The target is Si:ch1073-204b8.1 from ray-finned fish (Actinopteri), possibly a single domain of the protein: ESIQLWLSLFLHFTLPSPSPLPDSGAWDVLCSGHHSNRVRGCDKFGCGHFNSKRGSHVHKAVDIVCDDYTVVHAPFTGMLRGRVQPHGDSSTNDDGVELSNSVHCVKIFNIRPSRYKGFVSKGESLGYVLPMQEKYSGITSHLHLQMCDKSDPTPYI

The starting design is a minibinder of 94 residues: QRNRNLTPRQRERQRLLRQMLRIFRRVMRLVAAEPNAGSPVLRRFRRRGRVYEEEIEAAIENVDEPGAEEAAHALHRRARAFMRELARALERLQ

In silico complex, binder last:
């Protein structure tokens, strides 16, 4: 059977367009109530930008400013792929979820997901930011956003 | 239970998505049968293709969710781009 025939059939397949609506190509704002994704600056616990120093290592993620307990939204439509833990333990502050589609794959840490698997739409609530203020006095509360391949997510936020 | 009480528009989109998935799967099966199927290039396309199949399956299952129509259209655009990339890669491997 000809690959070229089936490729042609796919490329000529049409799906009716919906009414005009905002393009889902740009990532949504993750932190509820914010107008943009704000990258954490520097405080006495470190800096939030990609490649900032973390002791002997560099930060392969971006910290998005978000107050303790604030609702977090999906940046794009995709599938939740399961729980992720940045430190590899089951502590109450070591939680997150992986979200991916055919174009993007991210791990979102320091949140309590409402669920760990299944389909989510862009802008849908994923859960809430795990509290950090009492434990890290002076820190800017945030979530961690990491590309699955550890590339820089800054251009998308 | 997810497919119960669908509107006519949702039912038609579900039918079209099933058609799209069938064609997509046929292409991917033919890619897997290529003499060069084990090459790094085609292995990467085969991995990406499985993610697309999964997304189309989810779109079929979740046709009644808020935003599903917009998501299906975006998915179709991305799947078309993927197939154009695949077509070019197959040409270069000849």
């Amino acid at each position: 059977e000809s690959i070229q025939l089936w490729l042609s059939l796919f490329l000529h397949f049409t799906l009716p367009s919906p009414s005009p609506l905002p393009d889902s190509g740009a990532w949504d704002v993750l932190c509820s109530g914010h107008h943009s994704n704000r990258v954490r600056g520097c405080d006495k616990f470190g800096c939030g930008h990609f490649n900032s120093k973390r002791g002997s290592h560099v930060h392969k993620a971006v910290d998005i400013v978000c107050d303790d307990y604030t609702v977090v939204h999906a940046p794009f439509t995709g599938m939740l792929r399961g729980r992720v833990q940045p430190h590899g333990d089951s502590s109450t502050n070591d939680d997150g979820v992986e979200l991916s589609n055919s174009v993007h794959c991210v791990k979102i840490f320091n949140i309590r997901p409402s669920r760990y698997k299944g389909f989510v739409s862009k802008g849908e609530s994923l859960g809430y930011v795990l509290p950090m203020q009492e434990k890290y006095s002076g820190i800017t509360s945030h979530l961690h956003l990491q590309m699955c391949d550890k590339s820089d997510p800054t251009p998308y936020i | 239970q997810r497919n119960r009480n669908l509107t006519p528009r949702q039912r038609e989109r579900q039918r079209l998505l099933r058609q799209m998935l069938r064609i997509f799967r046929r292409v991917m099966r033919l890619v897997a049968a290529e003499p060069n199927a084990g090459s790094p290039v085609l292995r990467r396309f085969r991995r990406r293709g499985r993610v697309y199949e999964e997304e189309i399956e989810a779109a079929i299952e979740n046709v009644d969710e808020p935003g599903a129509e917009e998501a299906a259209h975006a998915l179709h655009r991305r799947a078309r781009a993927f197939m154009r990339e695949l077509a070019r890669a197959l040409e270069r491997l000849q």

The site centres on a hydrophobic helix near the target's N-terminus, bearing I3, W6, L7, L9, F10 and L11, and the loop that follows, from F13 to P18. Binder helices 1 and 3 lie against this stretch, while helix 2 and the loop after it reach toward target N101, S102, F119 and S121. All structures and binding changes here come from a model's computed assessment of each variant, and none is measured.

H76Q, in binder helix 3, is predicted to diminish binding. The histidine hydrogen-bonds to the backbone of target F13 and rests against F13, T14 and L15. The glutamine variant cannot be placed on the target with confidence, so its contacts offer no explanation. The starting design remains the current lead.

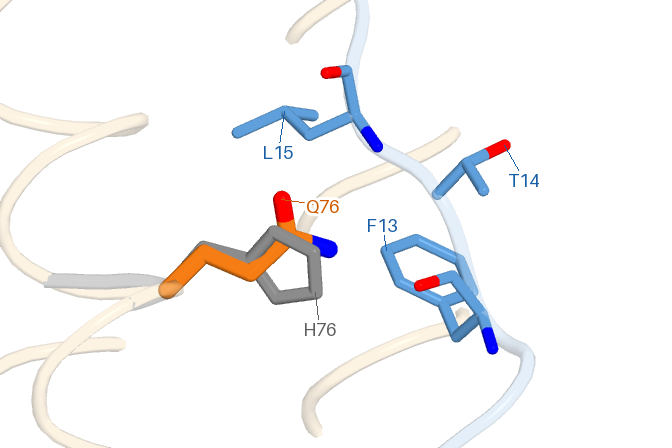
H76Q, laid onto the earlier design's pose, with the old side chain in gray, the new one in orange and target F13, T14 and L15 in blue. These views use one predicted model apiece and draw its polar contacts as dashes; the description keeps to bonds found in a majority of the models.

E34D, in the loop after binder helix 1, leaves predicted affinity about the same. Glutamate only grazes target I3, and the shorter aspartate has no consistent partner, suggesting that this position contributes little. The substitution is not kept.

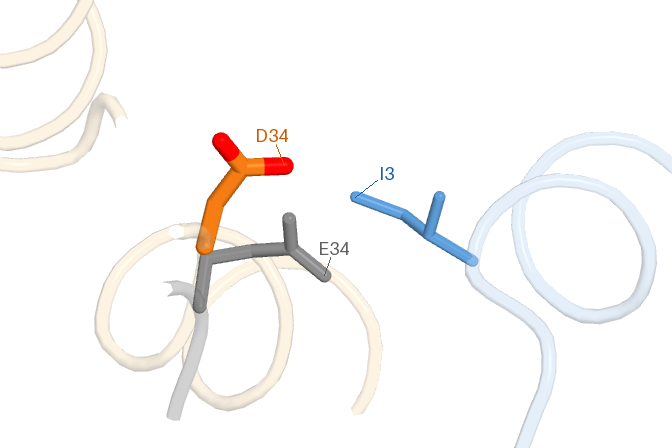
E34D, shown with target I3.

E65R and E69F together bring a predicted gain. In the loop before binder helix 3, E65 has no stable contact, whereas arginine forms a salt bridge with target E124 and a hydrogen bond to the backbone of F119, despite the like charge of target R115 nearby. In helix 3, E69 touches only target P18, while phenylalanine also covers L15 and P16. Binder M83 picks up target L11 as well. Either the charge pairing or the added nonpolar contact could be responsible, and both substitutions enter the current lead.

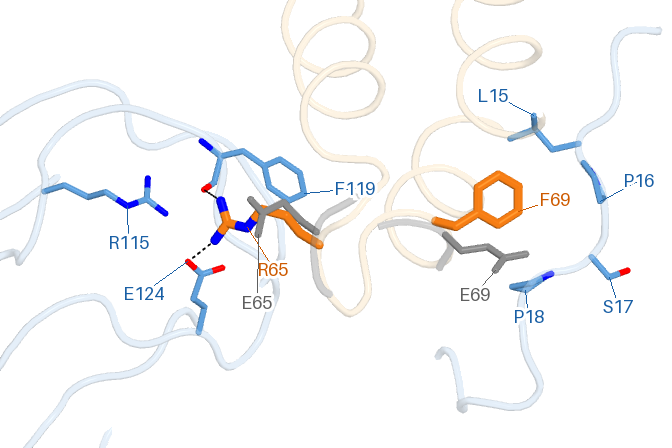
E65R and E69F, with target L15 to P18, R115, F119 and E124.

Predicted affinity rises with E55Y, in binder helix 2. In the current lead, the glutamate has no lasting hold on the target. Tyrosine hydrogen-bonds to target S100 and the backbone of N101 and lies against N101 and S102, and binder L75 now meets S102 too. A ring with a hydroxyl probably suits this polar patch by offering both a broad surface and a hydrogen-bonding group. Y55 is carried forward.

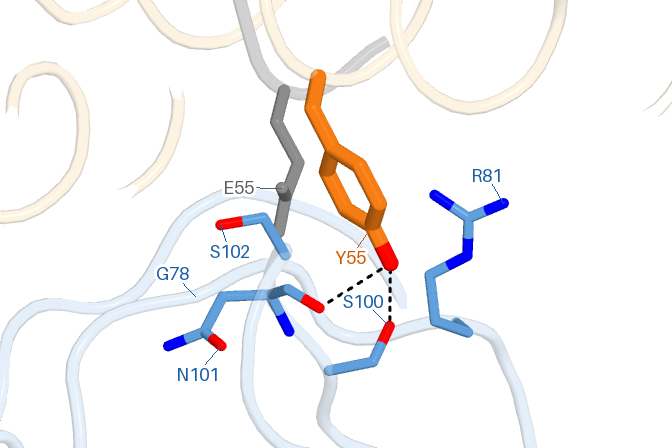
E55Y, with target R81, S100, N101 and S102.

The design with L75F and H76L, neighbours in helix 3, ranks worse. Binder L75 sits against target S102, but phenylalanine there only brushes target R81. Leucine at 76 keeps the histidine's contacts with target F10, F13, T14 and L15, though its side chain cannot hydrogen-bond to the F13 backbone. Binder R80 gains a bond to that backbone, while the salt bridge from binder E54 to target R81 disappears, along with some packing on target S102 and V103. Either substitution may account for the result, and neither is kept.

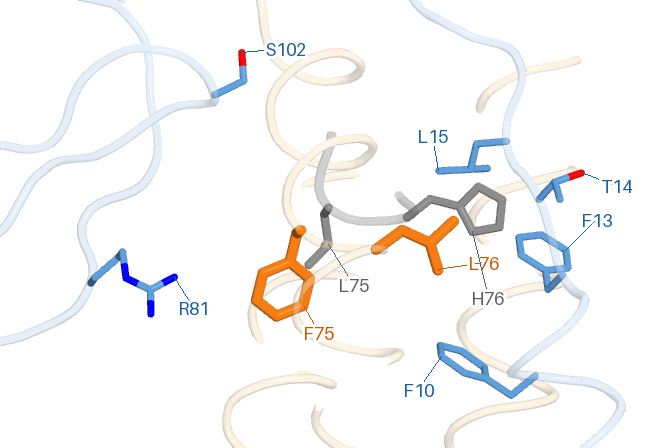
L75F and H76L, with target F10, F13 to L15, R81 and S102.

R65N produces a large predicted loss. In the current lead, the arginine lies against target F119, whereas the shorter, neutral asparagine finds no regular partner. Binder E54 also loses its salt bridge to target R81, and binder Y55 its hydrogen bonds to target S100 and N101. The spread of these changes suggests that R65 helps position this whole side of the binder, and the arginine stays.

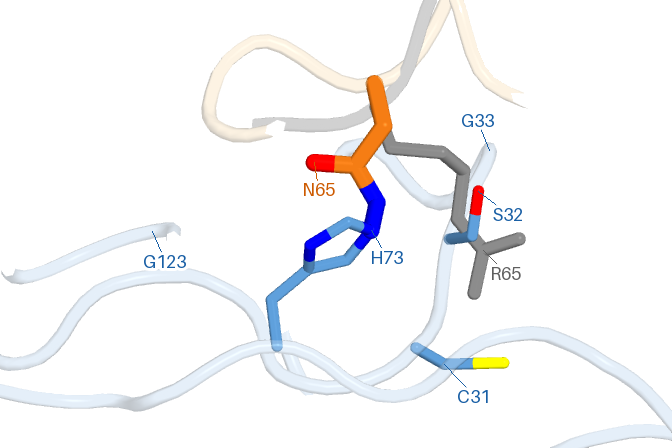
R65N, with the old binder laid onto the new pose and target C31, S32, G33, H73 and G123 drawn.

Combining I23W in helix 1 with M83E in helix 3 gives a poorer predicted binder. Tryptophan retains the isoleucine's contacts with target W6, L9 and F10 and adds F13. Glutamate touches target L7, F10 and L11, just as methionine does. The contacts alone do not explain the result, but burying a carboxylate among nonpolar side chains is a plausible cost, as is the bulk of tryptophan. Both substitutions are dropped.

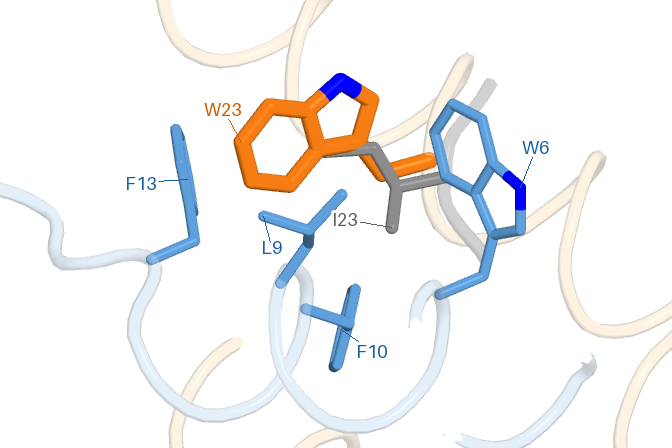
I23W, with target W6, L9, F10 and F13.

I23L and M83V, at the same positions, make no appreciable difference to predicted binding. Leucine reaches target F13 in addition to W6, L9 and F10, and valine preserves the contacts with target L7, F10 and L11. This face seems to tolerate modest changes of shape when both side chains stay aliphatic. The current lead keeps I23 and M83.

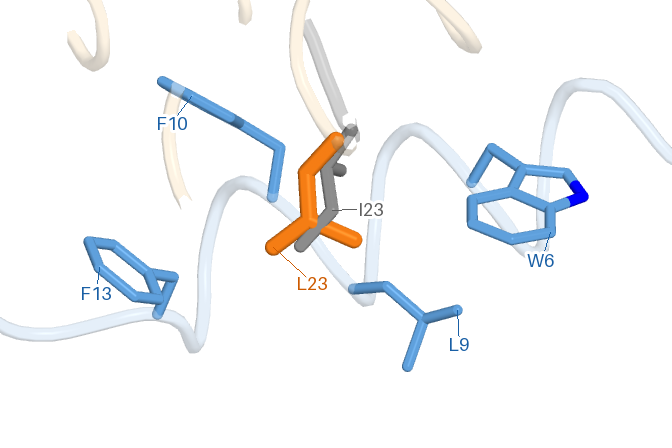
I23L, with target W6, L9, F10 and F13.

H76N is predicted to boost binding. Asparagine preserves the hydrogen bond to the backbone of target F13 and still touches L15, but gives up the histidine's packing on F10, F13 and T14. Nearby, binder I23 gains target F13, and binder R80 loses its bond to the backbone of target L11. A compact polar group may fit this loop more comfortably, and since the longer glutamine ranks worse, reach appears to matter as well as chemistry. N76 joins the current lead.

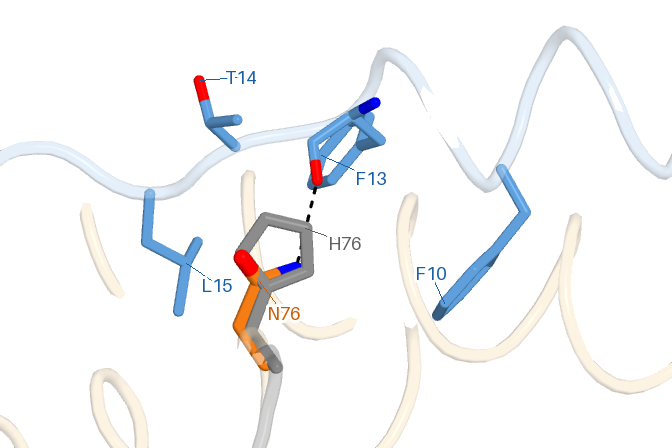
H76N, with target F10, F13, T14 and L15.

With H73Y in helix 3, predicted affinity holds roughly level. Histidine contacts target L15 and P18, while tyrosine runs along P16, S17 and P18. Binder R13 and L16 gain contacts on the same loop, but binder F69 loses target L15 and P16, so the changes may offset one another. The substitution is not adopted.

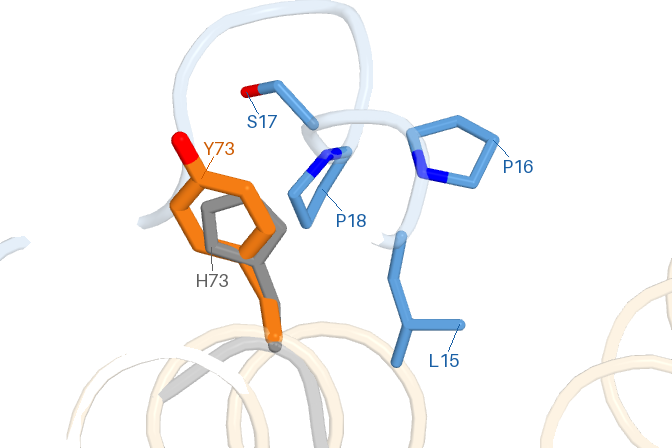
H73Y, with target L15, P16, S17 and P18.

The design carrying V27I in helix 1 and A87Q in helix 3 ranks about even with the current lead. Isoleucine adds target F10 to the valine's contacts with W6 and L7. Where alanine scarcely reaches target L7, glutamine rests on it and hydrogen-bonds to target Q4. These extra contacts bring no clear predicted benefit, and the current lead stands.

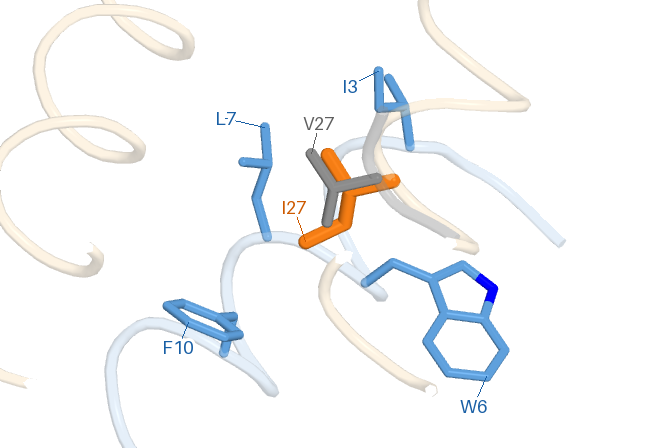
V27I, with target I3, W6, L7 and F10.

When V27I is paired with E54A in helix 2, predicted affinity falls sharply. Isoleucine again adds target F10, but alanine cannot replace the glutamate's salt bridge to target R81 and makes no stable contact. Binder F69 also slips off target L15 and P16. Because V27I is tolerated alongside A87Q, the missing salt bridge is the likelier cause, although E54A is not tested alone. Neither substitution is retained.

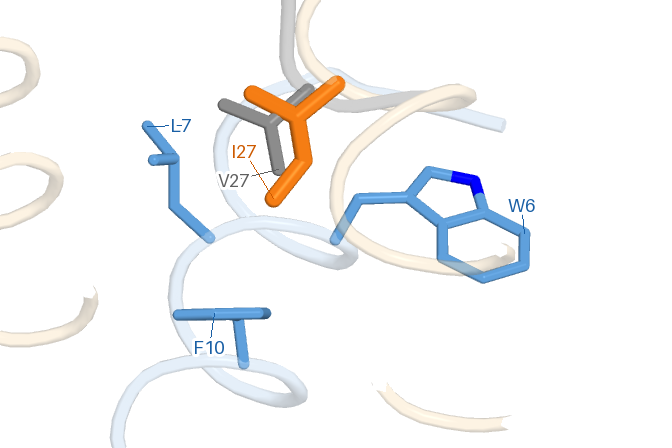
V27I, with target W6, L7 and F10.

F69E with H73Y makes a better predicted binder. Position 69 returns to its starting glutamate, keeping target P18 while releasing L15 and P16, and tyrosine again trades target L15 for P16 and S17. Binder L16 gains target L15, and binder N76 gains target T14. Since H73Y alone changes little, glutamate appears preferable to phenylalanine once Y73 is present, perhaps because two large rings a helical turn apart compete for the same loop. Both substitutions pass into the current lead.

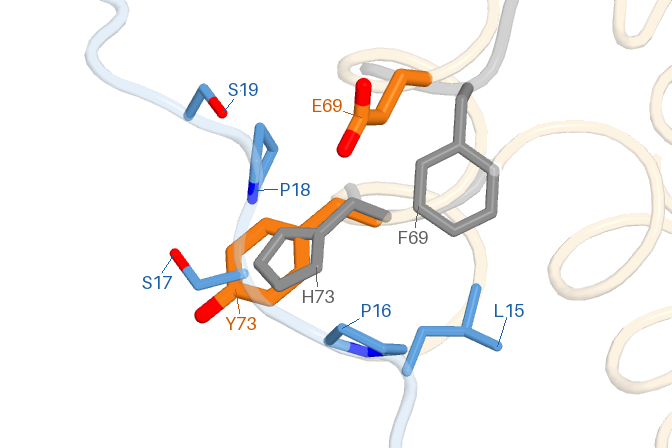
F69E and H73Y, with target L15 to S19.

Y55I and L86R together give a predicted loss. Isoleucine lacks the tyrosine's hydrogen bonds to target S100 and N101 and only skims S102. In helix 3, arginine at 86 makes fuller contact with target L7 than leucine does, but brings a charge toward a nonpolar surface, and binder R84 loses target L11. Removing the tyrosine is a likely cause given the outcome of E55Y, though L86R may contribute. The current lead is unchanged.

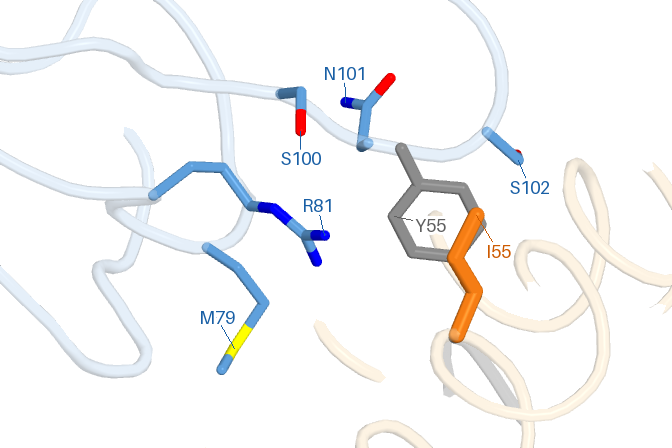
Y55I, with target M79, R81, S100, N101 and S102.

R9E in helix 1 and R80T in helix 3 leave predicted binding much as it is. Binder R9 lightly touches target S17, P18 and S19, and glutamate has no persistent contact. Binder R80 leans on target F10, L11 and T14, whereas threonine only just reaches F10, L11 and F13. The hydrogen bond from binder N76 moves from the backbone of target F13 to that of L15. Neither arginine seems essential, but the substitutions are not carried forward.

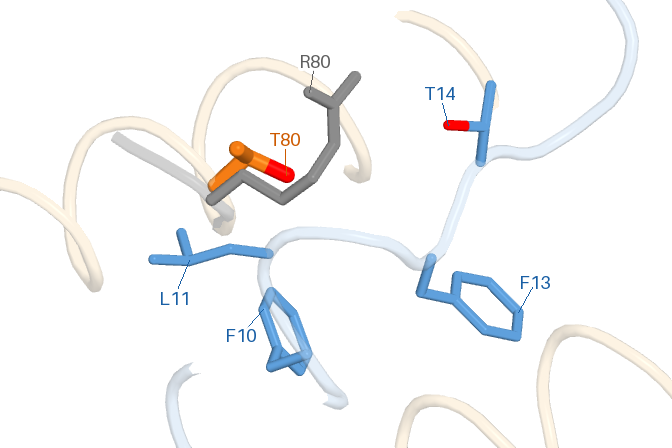
R80T, with target F10, L11, F13 and T14.

The best design overall carries E55Y, E65R, H73Y and H76N, ranks far better than the start and has a confidently predicted interface: QRNRNLTPRQRERQRLLRQMLRIFRRVMRLVAAEPNAGSPVLRRFRRRGRVYEEYIEAAIENVDRPGAEEAAYALNRRARAFMRELARALERLQ

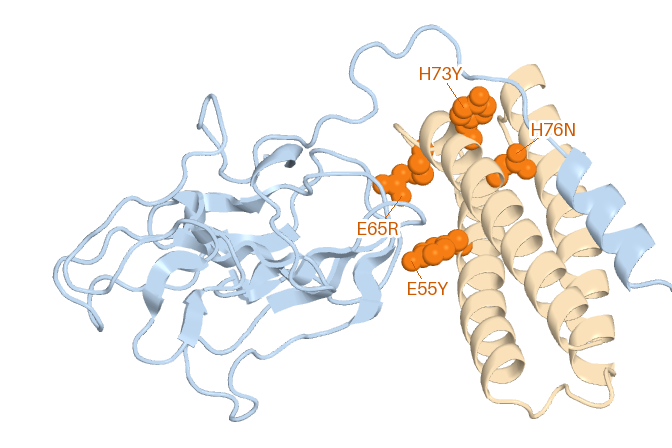
The final complex, with the target in pale blue, the binder in pale orange and the side chains that differ from the start as orange spheres.

The predictions favor a nonpolar core against the target's N-terminal helix and F13, supplied by binder L16, M20, I23, F24, V27, L30, A79, M83 and L90. The aliphatic exchanges tried at 23, 27 and 83 appear tolerated without a predicted gain, while tryptophan at 23 combined with glutamate at 83 is disfavored.

Around that core, the predictions favor more specific chemistry. Binder position 54 appears to need an acid facing target R81, position 55 a tyrosine that bonds to target S100 and N101, and position 65 an arginine reaching target F119 and E124. Along the target loop from F13 to P18, the preferred binder residues are a short, backbone-bonding asparagine at 76 and tyrosine at 73 paired with glutamate at 69. Glutamine at 76 and the L75F and H76L pair are best avoided, and the largest predicted losses come in designs that give up binder R65 or E54.